# Designing a minibinder for a mycobacterial DUF1330 protein

How does a binder grip a surface that offers so few large side chains? This site on the DUF1330 domain-containing protein from Mycobacteriaceae spans a helix and neighboring strands, with glycine and alanine scattered among leucines and valines. A partner has to cover those low, greasy patches closely while accommodating the charged residues around them. All structures and binding effects described here are computed estimates, plausible but unmeasured.

Target sequence: MTELPDISGALNDFPADAPVQMVNLLKFKEPDGLDSYLQYGAGVAPLLERAGAKVRYGGSMPAVLLGEEAKPWWDVILIVEYPTPAAFLEMVTSEEYAAVHVHRAAALERGELIATSNWPLTA

Starting binder, 65 residues: SKLYGFDFDEMAQKYKNLPSPKAGLIEMFIEMMEYVVNGEKKFTEEQKLEMLEEMKKTFKKVLKQ

Folding the sequences together gives this model.
Amino acid sequence: MTELPDISGALNDFPADAPVQMVNLLKFKEPDGLDSYLQYGAGVAPLLERAGAKVRYGGSMPAVLLGEEAKPWWDVILIVEYPTPAAFLEMVTSEEYAAVHVHRAAALERGELIATSNWPLTA
Amino acid sequence: SKLYGFDFDEMAQKYKNLPSPKAGLIEMFIEMMEYVVNGEKKFTEEQKLEMLEEMKKTFKKVLKQ
Repeated sequence: MTELPDISGALNDFPADAPVQMVNLLKFKEPDGLDSYLQYGAGVAPLLERAGAKVRYGGSMPAVLLGEEAKPWWDVILIVEYPTPAAFLEMVTSEEYAAVHVHRAAALERGELIATSNWPLTA
Repeated sequence: SKLYGFDFDEMAQKYKNLPSPKAGLIEMFIEMMEYVVNGEKKFTEEQKLEMLEEMKKTFKKVLKQ
């Protein structure tokens, strides 16, 4: 099981004074996983606001157009931007977050959280 | 129905024709989260729970139509 020090170490390579985008790839448990995730969403929303986070993209019904797999393992992609890596770390290590995270854990058959930085595209 | 400036009927109509009811509900949830988190308006925990329940109720109603 990955611990908090591993997360912090992975984020040390990201610019400390720039936004980080957290890519959530989510597969919900049947039959009630989505309901649990909605409860998590309502509970985490104030923490996201306090952290200065922005919901940048949400998508469902993924289809593979180019690739070797017939379809992705995940149901939903959700991308949340935090103003800095420290803002994310402060939120996810808080007692308030731990209290709502139980609903996220109950919701997911499988989940991945992947940090990315902005790619400086001109178009 | 509208609560706190979010039009649940409009969103339910937008997503009622997705291949599954769960996909529609997910898309409504994403819209609601963008509204609640990204906006300048602040909502109490009670208001957010009301919005969540209204989202589920409205989507179910629209799917029956």

The binder's second helix lies across the site, reaching from target Phe28 and Leu34 to target Leu48 and Val55. Its third helix runs beside target Leu38 and Pro46, and a loop rests against target Met61. Each step applies script-chosen mutations to the binder, starting from the running best and being judged against it.

Step 1. The mutation p.Lys61Arg changes a third-helix lysine that has no lasting contact with the target. Predicted binding is essentially unchanged, and the starting design remains the running best. Arginine finds no steady partner either, so this probably amounts to exchanging one positive charge for another away from the interface.

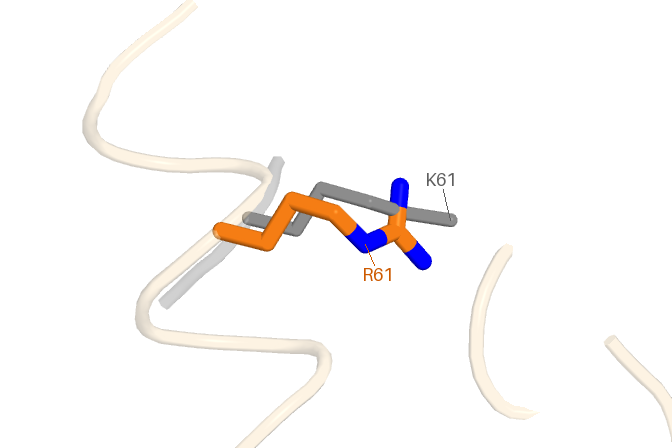
Close-up of p.Lys61Arg, with the old side chain gray and the new one orange; target residues, blue in these close-ups, are too distant to appear here. Only one of the repeated predictions is pictured each time, with dashes for its possible hydrogen bonds; a bond that most other predictions lack is treated as absent in the text.

Step 2. Three side chains shrink with p.Phe29Met, p.Ile30Val and p.Met55Ser. Beforehand, the phenylalanine lies against target Tyr37, Leu38 and Gly41, the isoleucine covers target Gly58, and the methionine meets target Leu38. The result is a large predicted loss, and the set is discarded. The variant cannot be placed reliably on the target. Because glycine has no side chain, the binder may need to supply the bulk here, though no single mutation can be blamed.

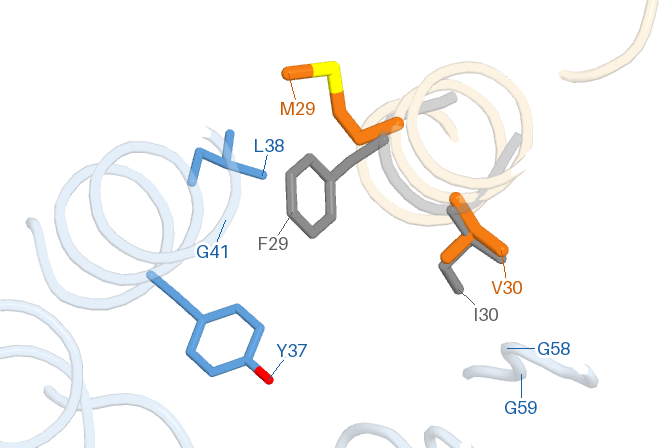
The sites of p.Phe29Met and p.Ile30Val, with target Tyr37, Leu38, Gly41 and Gly58.

Step 3. The second helix receives p.Ile26Leu, p.Glu27Ala and p.Asn38Asp. The isoleucine nestles among target Phe28, Leu34 and Val76, the glutamate hydrogen-bonds to target Ser60, and the asparagine hydrogen-bonds to target Lys54 and the Val55 backbone. A predicted loss follows, leaving the running best in place. The new arrangement is uncertain, but missing hydrogen bonds are a plausible cause: alanine's side chain forms none, and aspartate cannot donate one as asparagine can.

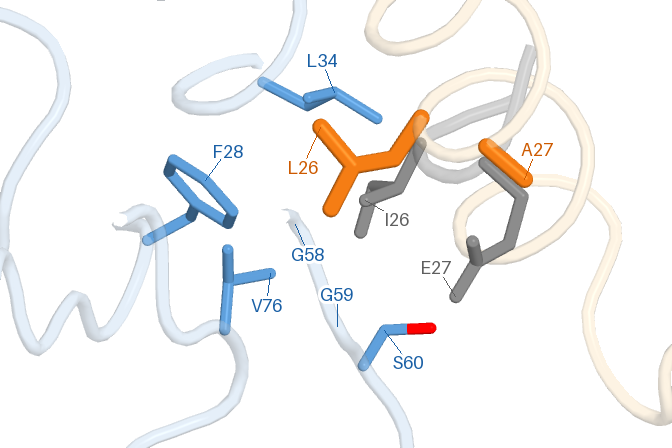
Target Phe28, Leu34, Ser60 and Val76 around p.Ile26Leu and p.Glu27Ala.

Step 4. Next come p.Glu34Val, p.Val36Glu and p.Val37Met. Binder Glu34 leans on target Val55, binder Val36 grazes target Ala45 and Glu49, and binder Val37 sits among target Ala45, Leu48 and Val55. Together they bring a large predicted loss and are dropped. No dependable binding geometry emerges. Methionine may crowd the space that valine fills, and the new glutamate could repel target Glu49.

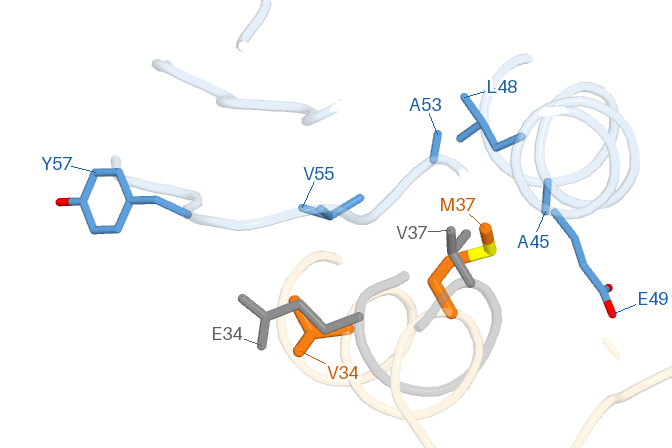
A view of p.Val37Met and p.Glu34Val beside target Ala45, Leu48 and Val55.

Step 5. This step combines p.Ala23Glu, p.Met33Arg and p.Asn38Tyr. The alanine touches target Met61, the methionine covers target Gly41 and Ala45, and the asparagine bonds to target Lys54 and Val55. The predicted loss is large, so none is kept. With no trustworthy model of the complex, one reasonable guess is that arginine's charge is costly to bury against glycine and alanine, which cannot neutralize it.

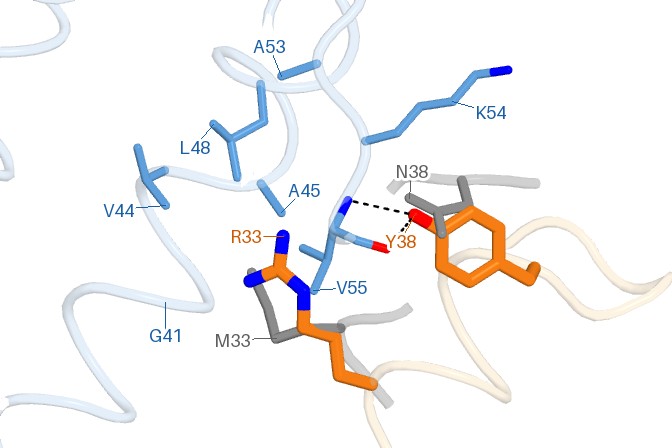
The mutations p.Met33Arg and p.Asn38Tyr near target Gly41, Ala45, Lys54 and Val55.

Step 6. On the third helix, p.Glu45Val replaces a glutamate with no consistent target contact. This gives a predicted gain and becomes the running best. The valine rests on target Pro46, while binder Lys42 now reaches target Glu49 and binder Leu49 meets target Ala42. Proline's hydrocarbon ring probably suits a compact nonpolar neighbor better than a carboxylate, letting the interface extend.

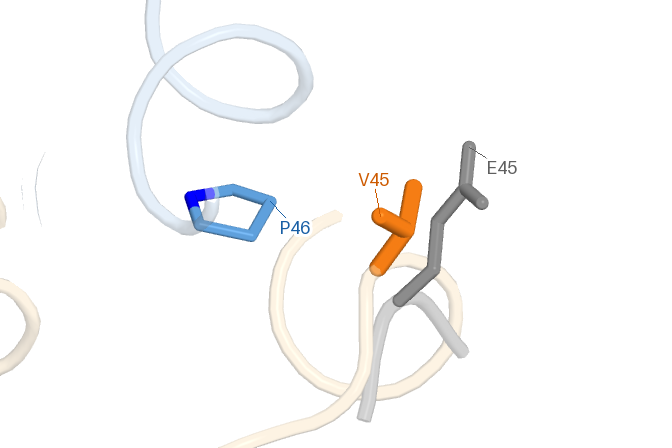
The site of p.Glu45Val next to target Pro46.

Step 7. The mutations are p.Leu18Lys, p.Ala23Ile and p.Asn38Arg. The leucine only brushes target Met61, the alanine sits against it, and the asparagine contacts target Lys54 while hydrogen-bonding to the target Val55 backbone. A large predicted loss rules the combination out. Where the binder would sit is unclear. Arginine may be too long to reproduce asparagine's short hydrogen bond, although the other mutations could contribute.

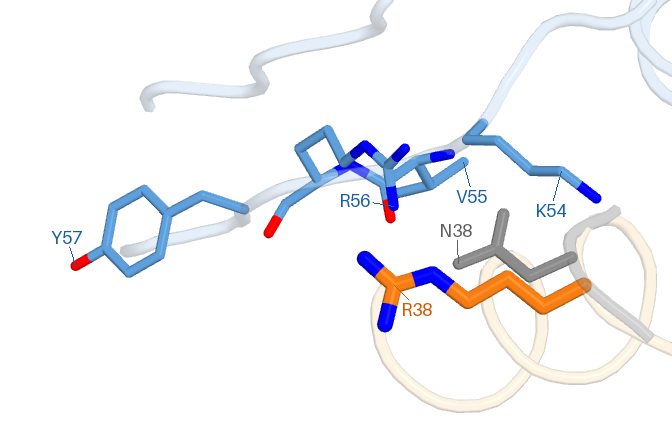
The mutation p.Asn38Arg, overlaid on the earlier design's pose, with target Lys54, Val55, Arg56 and Tyr57.

Step 8. With p.Val37Ile, one carbon is added to the side chain lodged among target Ala45, Leu48 and Val55. The outcome is a predicted loss, and valine stays. Isoleucine touches the same residues, but binder Lys42 loses its contact with target Glu49. The space appears sized for valine, so extra bulk may nudge the neighboring loop away.

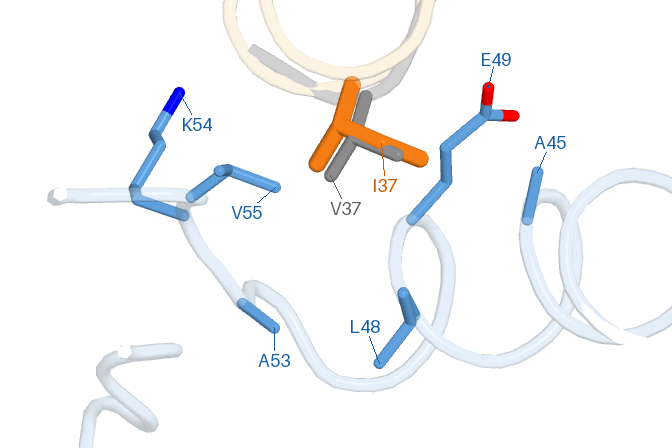
Target Ala45, Leu48, Glu49 and Val55 surrounding p.Val37Ile.

Step 9. Here p.Ala23Tyr accompanies p.Lys48Val. The alanine contacts target Met61, while the lysine stretches over target Ala42, Ala45 and Pro46 to form a salt bridge with target Glu49. The pair yields a large predicted gain, and both are carried forward. Tyrosine lies against target Met61 and valine against target Ala42. Binder Lys42 takes over the salt bridge and binder Val45 adds target Gly43, though binder Lys56 leaves target Leu38. An aromatic ring beside methionine and a smaller nonpolar group against the target helix could both help, but their effects cannot be separated.

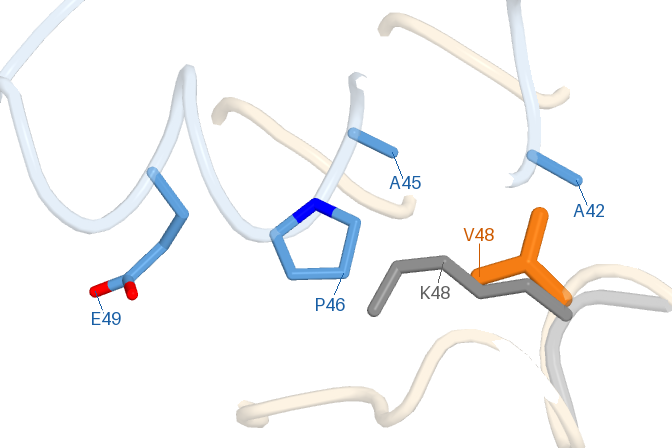
A view of p.Lys48Val with target Ala42, Ala45, Pro46 and Glu49.

Step 10. The mutations p.Leu18Met and p.Lys64Ser alter a loop leucine that skims target Met61 and a lysine with no stable target contact. The prediction hardly moves, so the running best stands. Methionine makes only glancing contact with target Ser60 and Met61, and binder Leu25 picks up target Leu38. Both mutated positions seem too peripheral to matter much.

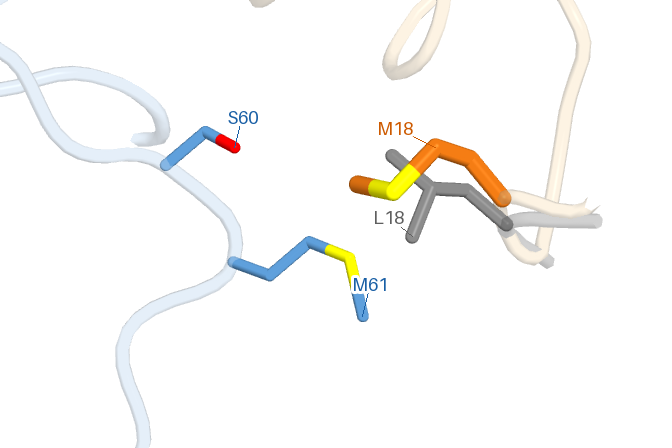
The site of p.Leu18Met beside target Ser60 and Met61.

Step 11. This step applies p.Phe43Ile, p.Leu49Phe and p.Leu52Gly. The original residues respectively graze target Pro46, touch target Ala42 and press against target Leu38. They are retained, because the variant shows a large predicted loss. The new phenylalanine reaches target Gln39 and Ala42, but neither isoleucine nor glycine holds a contact, and binder Lys42 loses its salt bridge to target Glu49. Glycine is a likely contributor, since it removes packing and tends to destabilize helices.

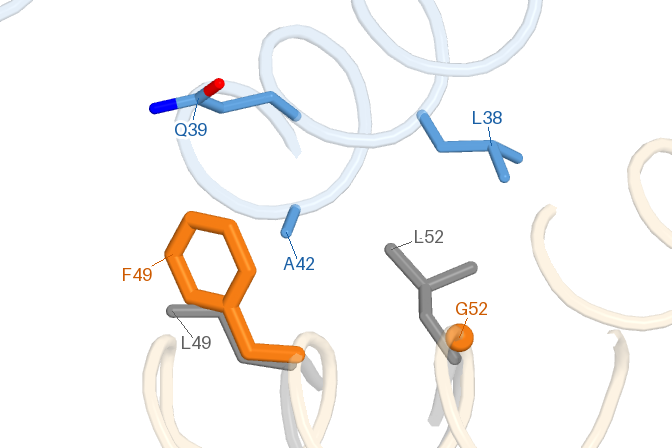
Target Leu38, Gln39 and Ala42 alongside p.Leu49Phe and p.Leu52Gly.

Step 12. The next set is p.Phe6Leu, p.Leu49Lys and p.Leu52Val. The phenylalanine has no regular target partner, while the leucines meet target Ala42 and Leu38, respectively. A predicted gain makes this the running best. Binder Leu6 stays off the interface, the lysine just brushes target Ala42, and the valine keeps hold of target Leu38. Elsewhere, binder Leu25, Val36 and Val48 gain contacts with target Leu38, Ala45 and Pro46, respectively. The helices may settle more closely, but the contacts do not reveal which mutation is responsible.

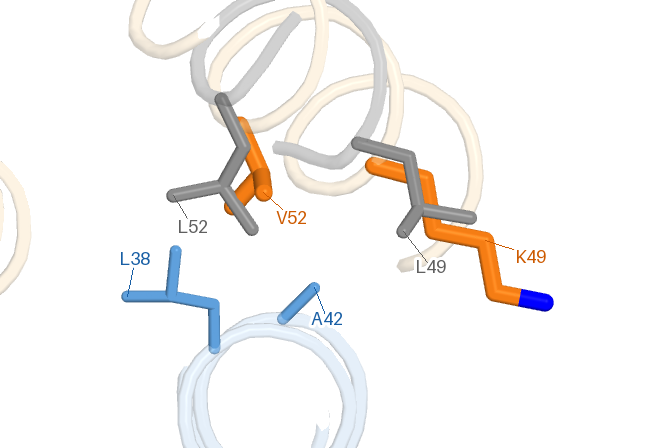
The mutations p.Leu52Val and p.Leu49Lys with target Leu38 and Ala42.

Step 13. With p.Pro19Leu and p.Lys56Asn, the binder exchanges a loop proline on target Met61 and a lysine that now touches target Leu38 and pairs with target Asp35. The predicted loss is large, and neither is adopted. Leucine still meets target Met61, but asparagine lacks the salt bridge and scarcely reaches target Leu38. The missing charge pair, a loop loosened by losing proline, or both could explain the result.

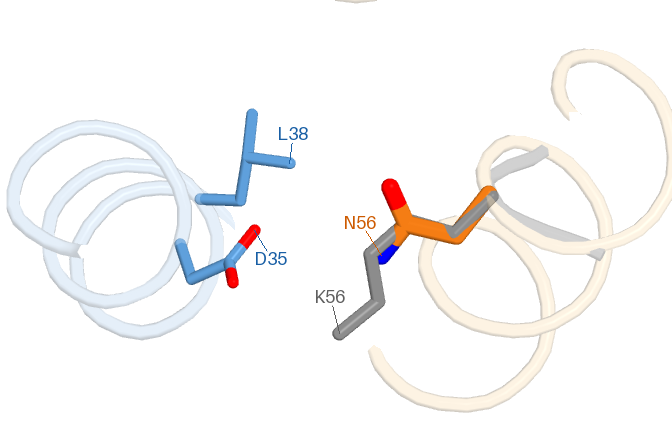
A view of p.Lys56Asn near target Asp35 and Leu38.

Step 14. The single mutation p.Ile26Val trims the side chain touching target Phe28, Leu34 and Val76. It is about neutral for predicted binding, and the running best keeps isoleucine. Valine gives up target Phe28 but holds the other contacts, suggesting that those provide enough packing here.

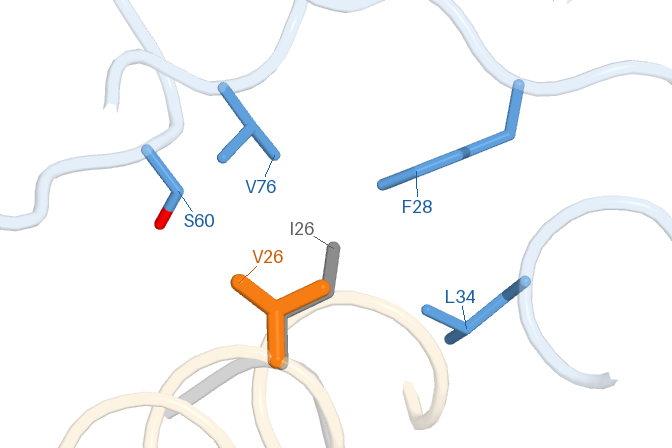
Target Phe28, Leu34, Ser60 and Val76 around p.Ile26Val.

Step 15. Three polar residues change through p.Lys22Arg, p.Asn38Phe and p.Lys42Met. Binder Lys22 forms salt bridges with target Glu30 and Asp75, the asparagine hydrogen-bonds to the target Val55 backbone, and binder Lys42 pairs with target Glu49. The set produces a large predicted loss and is left behind. Arginine preserves its bridges, but phenylalanine touches only target Lys54, and methionine meets target Glu49 with no charge to offer. Packing around target Ala45 and Pro46 also shifts. The lost hydrogen bond and salt bridge are the likeliest causes.

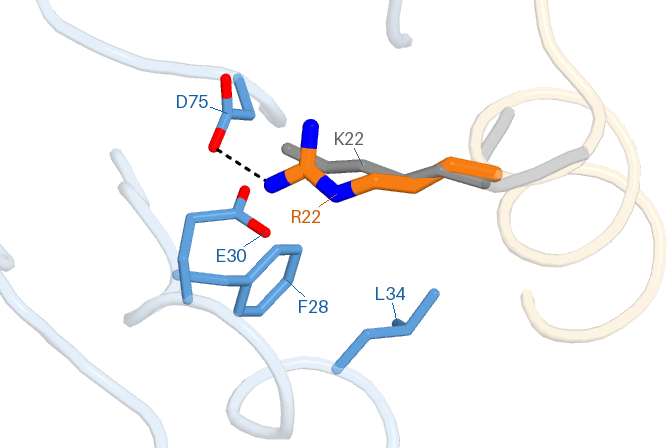
The site of p.Lys22Arg with target Phe28, Glu30, Leu34 and Asp75.

Step 16. The mutation p.Val48Ala shortens a side chain resting on target Ala42 and Pro46. Predicted binding stays roughly level, so valine remains. Alanine keeps only target Ala42, while binder Val45 lets go of target Pro46 and binder Met55 of target Leu38. The contacts do not explain why this costs so little, but valine's extra bulk appears dispensable.

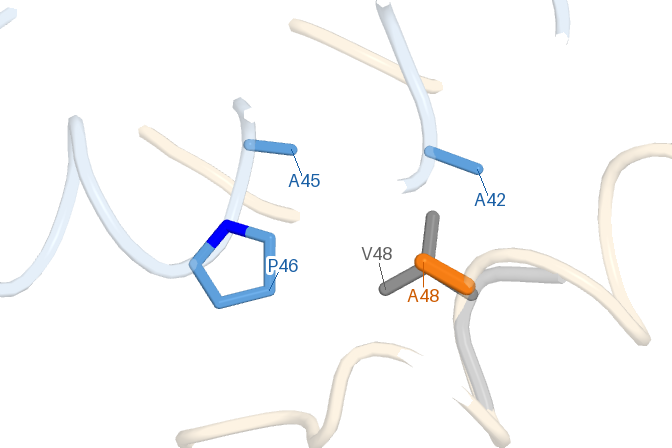
Target Ala42, Ala45 and Pro46 beside p.Val48Ala.

The overall best is the design from step 12, a large predicted gain over the start, with a confidently modelled interface. It carries p.Phe6Leu, p.Ala23Tyr, p.Glu45Val, p.Lys48Val, p.Leu49Lys and p.Leu52Val.

Final binder: SKLYGLDFDEMAQKYKNLPSPKYGLIEMFIEMMEYVVNGEKKFTVEQVKEMVEEMKKTFKKVLKQ

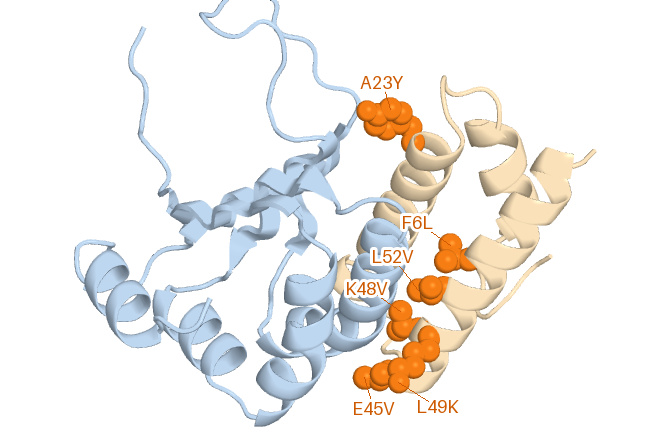
The whole final complex, with the target pale blue, the binder pale orange and side chains that differ from the start as orange spheres.

For this target, the predictions favor a nonpolar face on the binder's second helix, built from Leu25, Ile26, Phe29, Ile30, Met33 and Val37, with substantial side chains over the target's glycines. Position 26 tolerates valine, while position 37 prefers valine to isoleucine. On the third helix they favor compact nonpolar residues: valine at 45, the only gain traced to a single mutation, and valine or alanine at 48. Binder Val52 against target Leu38 and binder Tyr23 against target Met61 both belong to favorable combinations.

Around that core, the favored design pairs binder Lys22 with target Glu30 and Asp75, binder Lys42 with target Glu49, and binder Lys56 with target Asp35. Binder Glu27 hydrogen-bonds to target Ser60, and binder Asn38 to the target Val55 backbone. Every replacement of Asn38 comes with a predicted loss, though always alongside other mutations. With the same caution, the predictions argue against stripping away these polar links, shrinking several core residues together, placing charge at binder positions 33 or 36, or putting glycine at position 52.